# Tuning a nanobody against a TonB C-terminal domain

A phenylalanine sits right after an aspartate and a glutamate in one loop of our target, offering a greasy ring beside a patch of negative charge. The target is a TonB C-terminal domain-containing protein from Gemmatimonadota, and the binder is a nanobody. Every structure and binding verdict here is computed, not measured.

Target: MAWMRVVALGSSAAVVAGCQGGAGRERAGAVTPDSLPVFAGDSLPFRYPPGPYLQGIQDNVTLRLYLDEFGRPVPESTRIEEHAALAAFDSSALAGARELVFRPAMKDGKAIPFAILFPVKFRVPGGAPMPGDAPAIVPKR

Starting nanobody: QVQLQESGGGLVQAGGSLRLSCAVSGITFSDYTMYWYRQAPGKQRELVAIIYSGGTARYADSAKGRFTISRDNTKNTVYLQMDNLKPEDTAVYYCNARKGEDSYWGQGTQVTVSS

Predicted structure:
Amino acid sequence: MAWMRVVALGSSAAVVAGCQGGAGRERAGAVTPDSLPVFAGDSLPFRYPPGPYLQGIQDNVTLRLYLDEFGRPVPESTRIEEHAALAAFDSSALAGARELVFRPAMKDGKAIPFAILFPVKFRVPGGAPMPGDAPAIVPKR
Amino acid sequence: QVQLQESGGGLVQAGGSLRLSCAVSGITFSDYTMYWYRQAPGKQRELVAIIYSGGTARYADSAKGRFTISRDNTKNTVYLQMDNLKPEDTAVYYCNARKGEDSYWGQGTQVTVSS
């Protein structure tokens, strides 16, 4: 693994409800779960693009993930909901999404498919906080 | 118009084998993840297997080691090879195609495993 790091604060998954109707069809993610998906991997699999890293450029990518019953994002369904300013961040987010693992959404004791929004935050060590980041913890004197 | 047509079901003795097929039209098949589900009388529909467009497969515990999902993108068809069948495998088997919010179901094919 390169010394480049991704600080992904993706524990705040937003619920996404999809809508498309018709005879003999069902909208993915239409069922309201009893238990939301939870990230279950050992580490976040996003690589910081080297050029932006060396320049101290920070950004966000919001992914729309369509999780299956095994808690895996379906690769062919993954979309970018909110783009970064530079395409390199978008590309890194899409590539890393293929490796994400979740505990799946649950309904009535069964794993179900479910769509989520997953924020990918690219931060350099010592970089300035960006809007929407958690406030820094101020140590006591 | 999107159509999913399952075939290959029937009556088989315990320990036997069946191969289910699901022919798909009206979508770009290679873009979709394909699924097999089953539903026994009086039970909830349950996932059996998933195959992503790239060919990676995943299995529910009840199917692992006995069932094999595969796909042929040139024939727009997904398969479920079922070996060492048990009476507990008796169900209507449904194929499902998903891409993003889109989800399409077939009509199902009956599999009956006699003891």

Numbering runs sequentially along each chain, not by an antibody scheme. Each round mutates the incumbent, the best nanobody so far, whose binding loops are CDR1, CDR2 and CDR3.

1. Is the binder stronger with isoleucine in place of Tyr32, phenylalanine in place of Tyr52, lysine in place of Arg58 and threonine in place of Tyr104? Prediction: no, far weaker. No reliable complex emerges. In the incumbent, CDR2's Tyr52 hydrogen-bonds to target Asp68, which phenylalanine cannot do without a hydroxyl. That is one possible cause among four mutations.

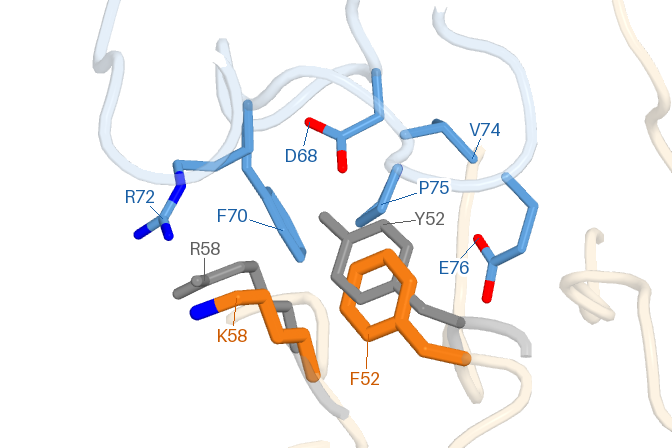
Phe52 and Lys58 near target Asp68, Phe70 and Arg72, with old side chains gray, new ones orange and target residues blue. Throughout, dashed lines are the polar contacts of just the one model drawn; the discussion ignores those that don't recur across predictions.

2. How do phenylalanine in place of Tyr35 and valine in place of Asp102 alter the interaction? Prediction: it is essentially unaltered. Both original residues only graze the target. Phe35 stays marginal in CDR1, while CDR3's Val102 settles against target Arg25 to no evident benefit.

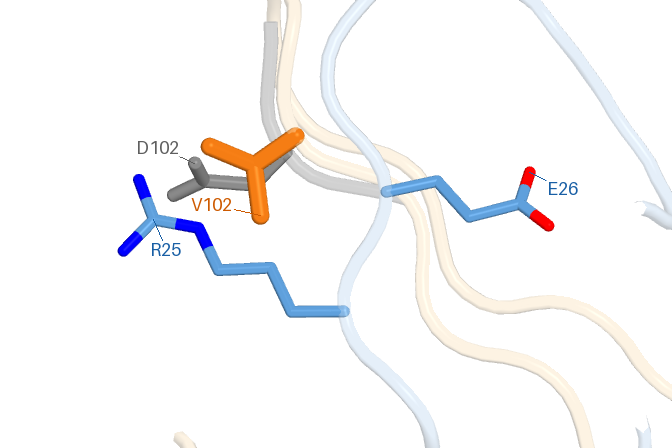
Val102 beside target Arg25 and Glu26.

3. With lysine in place of Ser53 and isoleucine in place of Gly100, how does the binder compare? Prediction: it binds far worse. The pose becomes uncertain. Ser53 in CDR2 hydrogen-bonds to target Glu76, and Gly100's backbone in CDR3 to neighboring Ser77. A long lysine or branched isoleucine may disturb this close approach to the target's short helix.

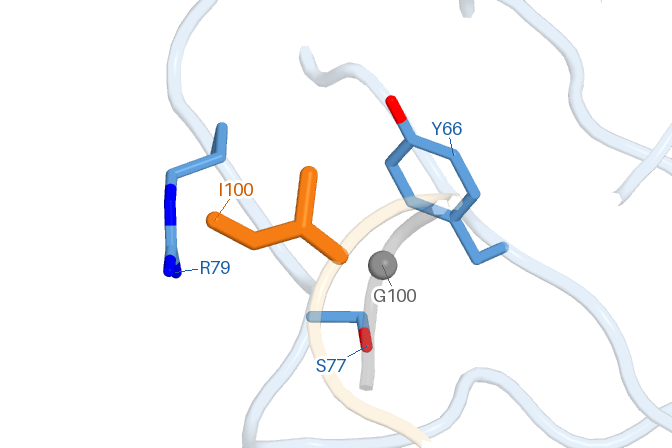
Ile100 near target Tyr66, Ser77 and Arg79.

4. Does binding strengthen with leucine in place of both Arg58 and Gly100, methionine in place of Glu101 and aspartate in place of Tyr104? Prediction: no, it weakens greatly. The binder cannot be placed with confidence. All four original residues touch the target, including Arg58 at target Phe70 and Glu101 at target Tyr66 and Ala28, so blame is hard to assign.

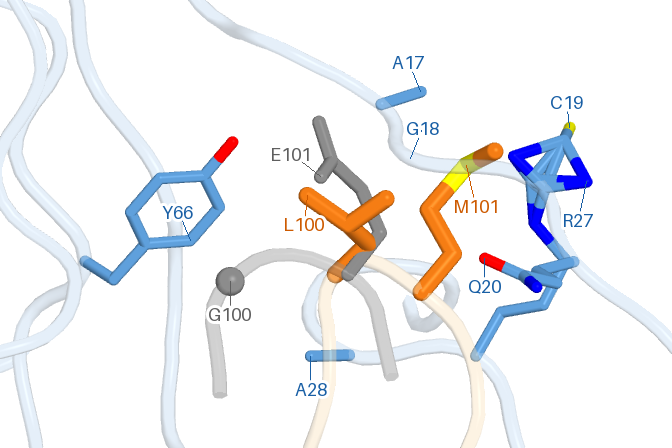
Met101 and Leu100 with target Arg27, Ala28 and Tyr66.

5. What does leucine in place of both Ser103 and Tyr104 do to the interaction? Prediction: it is diminished. In CDR3, Leu103 keeps the backbone hydrogen bond to target Glu26 but loses the packing there, while Leu104 still rests on target Arg25. The binder's Arg98 also loses its salt bridge to target Glu69, which may explain the decline.

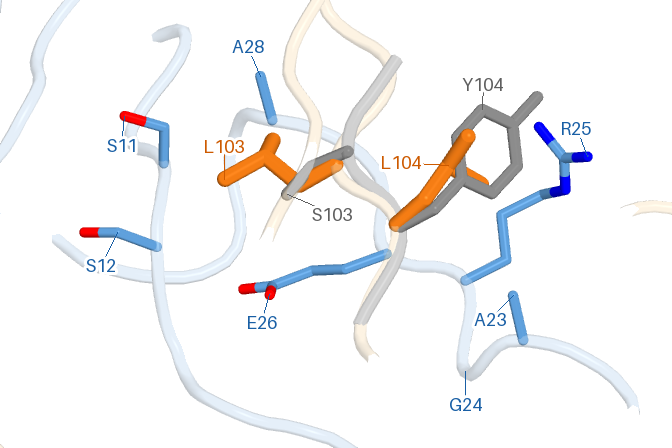
Leu103 and Leu104 along target Arg25 and Glu26.

6. How does the binder fare with glutamine in place of Tyr32, lysine in place of both Tyr52 and Arg98, and serine in place of Lys99? Prediction: far worse than the incumbent. No dependable pose appears. Lysine keeps Arg98's charge but lacks the forked tip suited to target Glu69, and Tyr52's ring no longer covers target Val74 and Pro75. Either change could matter.

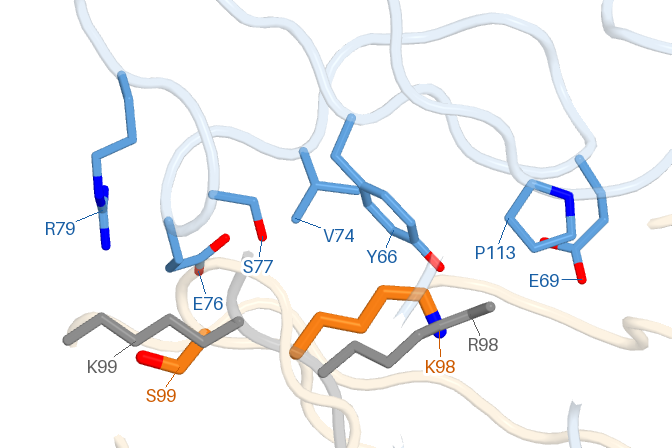
Lys98 and Ser99 near target Glu69, Ser77 and Arg79.

7. Do histidine in place of Thr33 and tyrosine in place of Lys99 make a stronger binder? Prediction: no, a much weaker one. The modelled arrangement is unreliable. Removing Lys99 should ease repulsion from target Arg79, but CDR1's Thr33 hydrogen-bonds to target Glu76 through backbone and side chain, and a ring may not fit there.

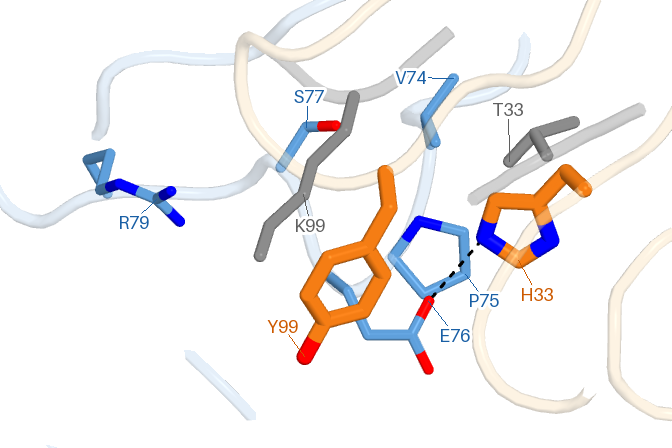
His33 and Tyr99 around target Glu76 and Arg79.

8. How does the interaction respond to leucine in place of Asp31, tyrosine in place of Arg98, arginine in place of Lys99 and asparagine in place of Ser103? Prediction: it is sharply diminished. There is no trustworthy complex to inspect. Tyrosine cannot replace Arg98's salt bridge to target Glu69, and Arg99 keeps a positive charge where Lys99 faced target Arg79. Both are plausible liabilities.

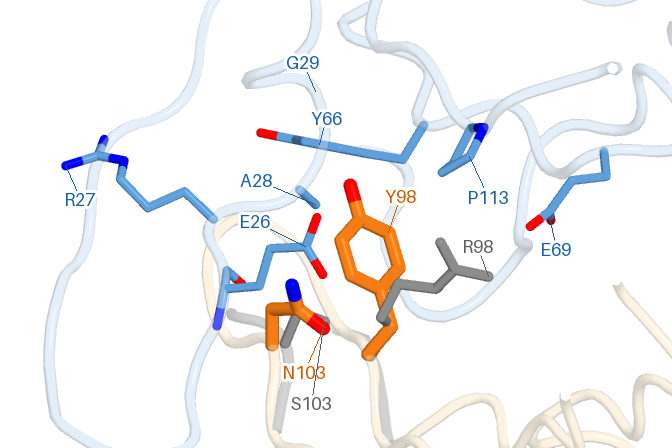
Tyr98 and Asn103 with target Glu26, Glu69 and Pro113.

9. Given histidine in place of Asp31 and tryptophan in place of Arg58, how does binding compare? Prediction: it is far worse. The pose is again unresolved. Asp31 only brushes target Glu76, whereas Arg58 lies against target Phe70 and Arg72. Despite the like charges, arginine's flexible chain may fit there better than a rigid double ring.

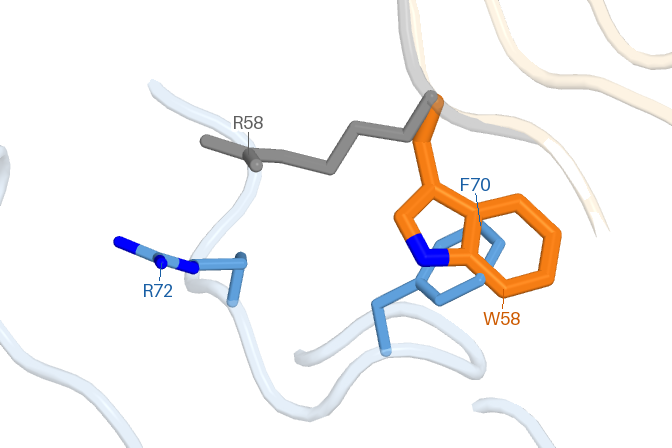
Trp58 beside target Phe70 and Arg72.

10. Is the variant with serine in place of Thr33 and leucine in place of Tyr104 a stronger binder? Prediction: yes, stronger. Ser33 retains only the backbone hydrogen bond to target Glu76, and Leu104 leans on target Arg25 as tyrosine did. These contacts do not explain the gain, but both mutations enter the new incumbent.

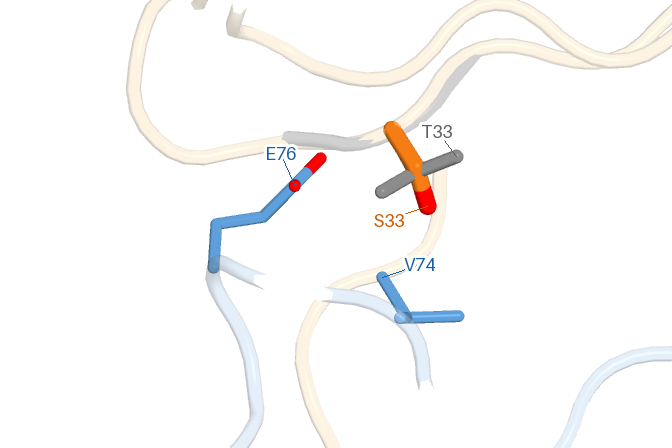
Ser33 near target Val74 and Glu76.

11. What happens to the interaction with arginine in place of Tyr52, methionine in place of Tyr59, tryptophan in place of Glu101 and asparagine in place of Ser103? Prediction: it is greatly diminished. No convincing binding mode is found. The incumbent's Glu101 forms a salt bridge with target Arg27, impossible for tryptophan. Losing Tyr52's ring beside target Val74 may add to the cost.

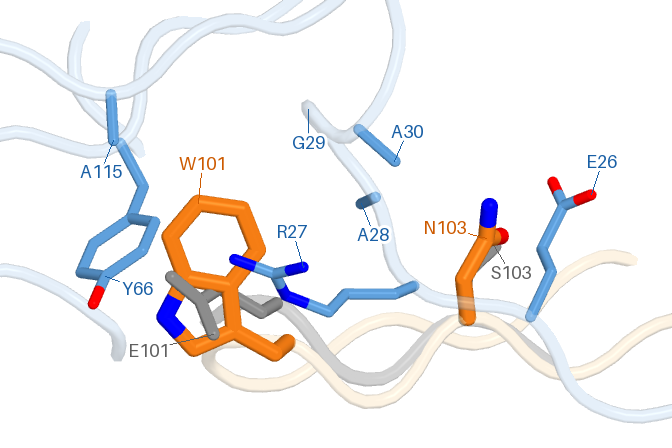
Trp101 and Asn103 near target Glu26, Arg27 and Tyr66.

12. With glutamate in place of Gly100 and tyrosine in place of Ser103, where does the binder stand? Prediction: it binds comparably. Glu100 keeps the backbone bond to target Ser77, packs against target Tyr66 and forms a salt bridge with target Arg79. Tyr103 reaches target Pro113. The added contacts bring no clear gain, so the incumbent stays.

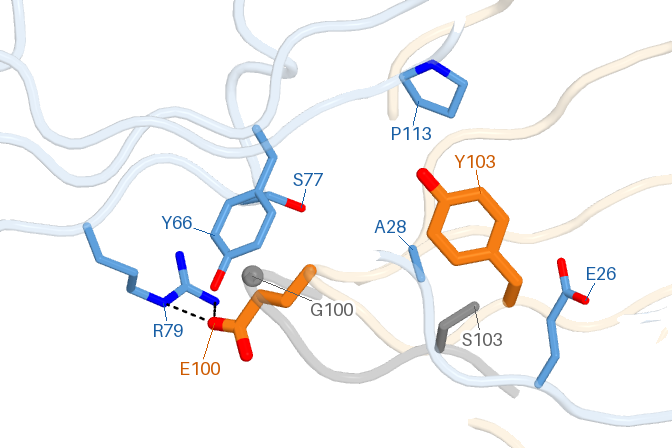
Glu100 and Tyr103 with target Glu26, Tyr66, Arg79 and Pro113.

13. Is binding stronger with threonine in place of Ile50, valine in place of Lys99, and tyrosine in place of both Ser103 and Leu104? Prediction: yes, stronger. CDR2's smaller Thr50 keeps touching target Phe70 but leaves target Asp68, which now hydrogen-bonds to the binder's Tyr35. Ser33 gains a side-chain bond to target Glu76, although Tyr52 slips off target Val74 and Pro75. Val99 removes a positive charge near target Arg79, and the new tyrosines keep their predecessors' contacts. Credit cannot be divided, and all four mutations carry forward.

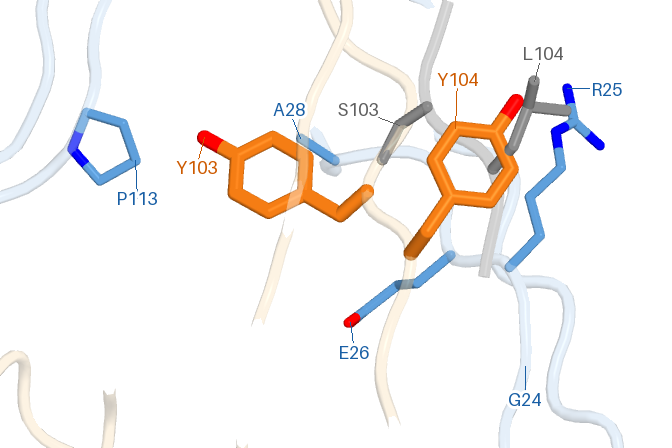
Tyr103 and Tyr104 along target Arg25, Glu26 and Ala28.

14. How do tyrosine in place of Ser33 and tryptophan in place of Tyr52 change the interaction? Prediction: it is severely diminished. The binder finds no well-defined position. Ser33 hydrogen-bonds to target Glu76, and Tyr52 bonds to target Asp68 while lying against Arg72. Enlarging both probably crowds this surface.

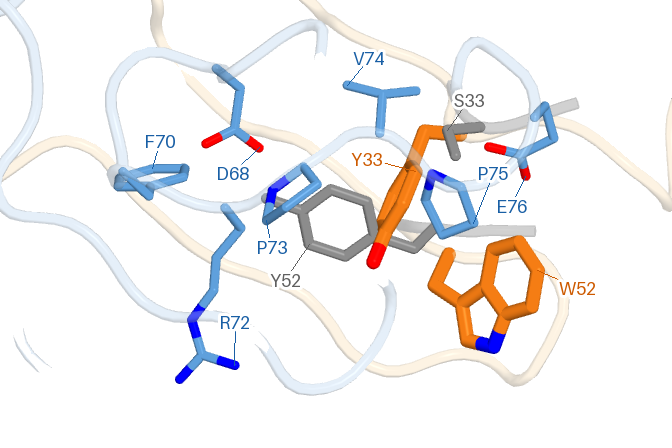
Tyr33 and Trp52 near target Asp68, Arg72 and Glu76.

15. Following isoleucine in place of Thr50, proline in place of Gly100, aspartate in place of Glu101 and serine in place of Tyr103, how does the binder compare? Prediction: it binds far worse. Proline, which has no backbone NH, loses the bond to target Ser77. Asp101 lets go of target Arg27 and Ala28, and Ser103 of target Glu26. Ile50 returns to target Asp68 as the binder's Tyr35 leaves it, suggesting they compete for space.

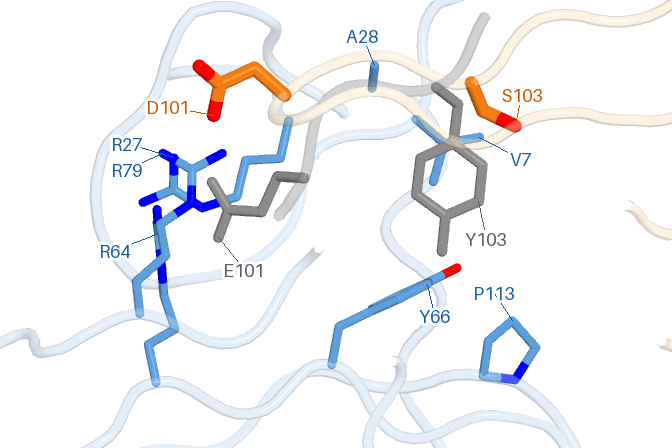
Asp101 and Ser103 with target Arg27, Ala28 and Arg79.

16. Do just aspartate in place of Glu101 and serine in place of Tyr103 give a stronger binder? Prediction: no, a weaker one. Aspartate keeps the charge but seems too short to hold target Arg27 and Tyr66. Ser103 retains only its backbone bond to target Glu26, and the binder's Arg98 loses target Glu69. The milder decline suggests that Pro100, Ile50 or both did further harm in round 15.

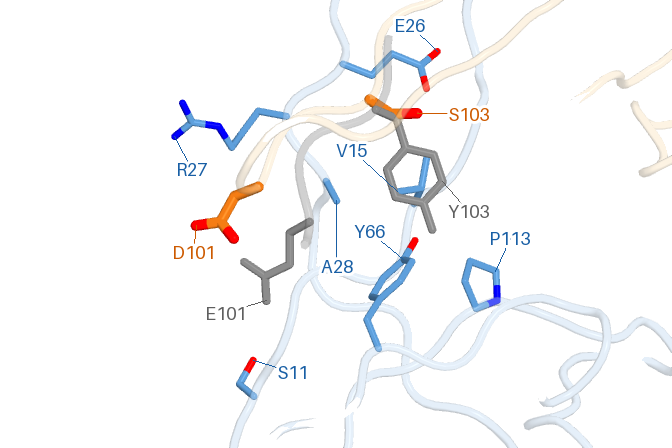
Ser103 and Asp101 near target Glu26, Arg27 and Tyr66.

17. How is the interaction altered by isoleucine in place of Val99 and glutamate in place of Gly100? Prediction: it is enhanced. Ile99 reaches target Glu76, while Glu100 pairs with target Arg79, packs on target Tyr66 and preserves the bond to target Ser77. The binder's Glu101 adds a hydrogen bond to that tyrosine. Glu100 was part of a tie in round 12, so its value may depend on its neighbors. Both mutations join the incumbent.

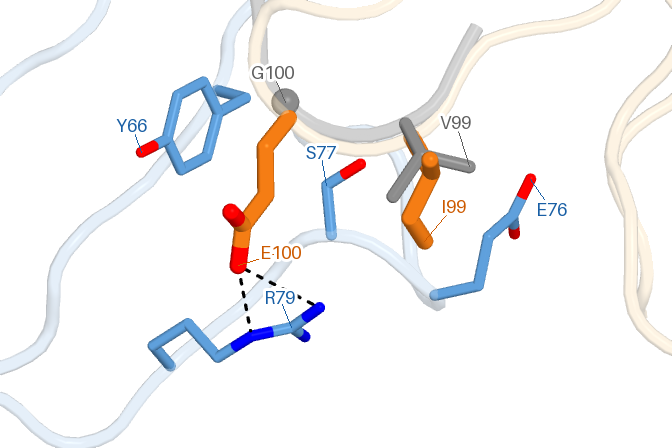
Glu100 and Ile99 beside target Tyr66, Glu76, Ser77 and Arg79.

18. With asparagine in place of Tyr32, aspartate in place of both Arg98 and Glu101, and proline in place of Glu100, how does binding compare? Prediction: it is far worse. The pose shifts. Asp98 trades the salt bridge with target Glu69 for a like charge near target Glu76, while Pro100 and Asp101 lose steady contact. CDR3's charge matching is largely undone, the likely cause.

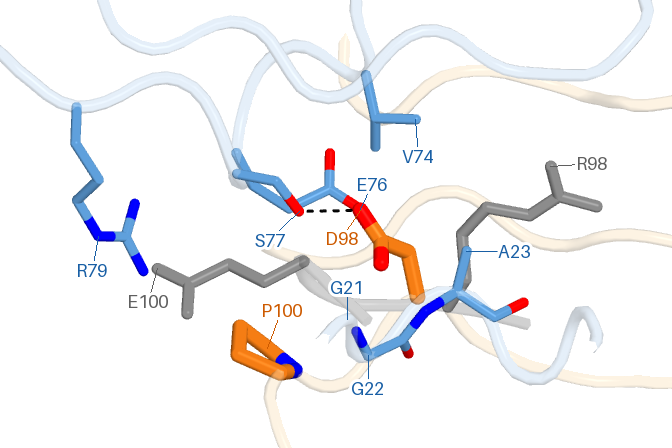
Asp98 and Pro100 with target Glu76, Ser77 and Arg79.

The best design comes from round 17, with a confidently modelled interface and far better predicted binding than the start. Its net changes are Ser33, Thr50, Ile99, Glu100 and Tyr103.

Final nanobody: QVQLQESGGGLVQAGGSLRLSCAVSGITFSDYSMYWYRQAPGKQRELVATIYSGGTARYADSAKGRFTISRDNTKNTVYLQMDNLKPEDTAVYYCNARIEEDYYWGQGTQVTVSS

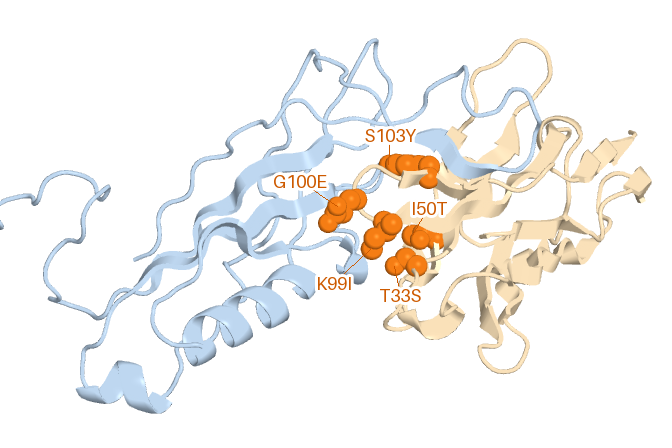
The final complex, with the target pale blue, the binder pale orange and side chains that differ from the start as orange spheres.

What does this target want? The predictions favor matching its charges patch by patch. Its acidic loop takes hydrogen bonds from binder Tyr35, Tyr37 and Tyr52, and a salt bridge from Arg98. Target Phe70 is covered by binder Leu47, Thr50 and Arg58, while target Glu76 suits small hydroxyl residues at 33 and 53, with uncharged Ile99 alongside.

The target's arginines favor an acidic CDR3: Glu100 for Arg79, Glu101 for Arg27, and Asp102 for Arg25 and Arg27. Binder Tyr103 and Trp105 make backbone bonds to the strand running from target Gly24 to Glu26, and Tyr104 rests on Arg25.

The predictions disfavor rings at binder position 33, proline at 100, shortening Glu101, and replacing Tyr52, Arg58 or Arg98. Every round combines mutations, so these warnings are inferences from the company each one keeps.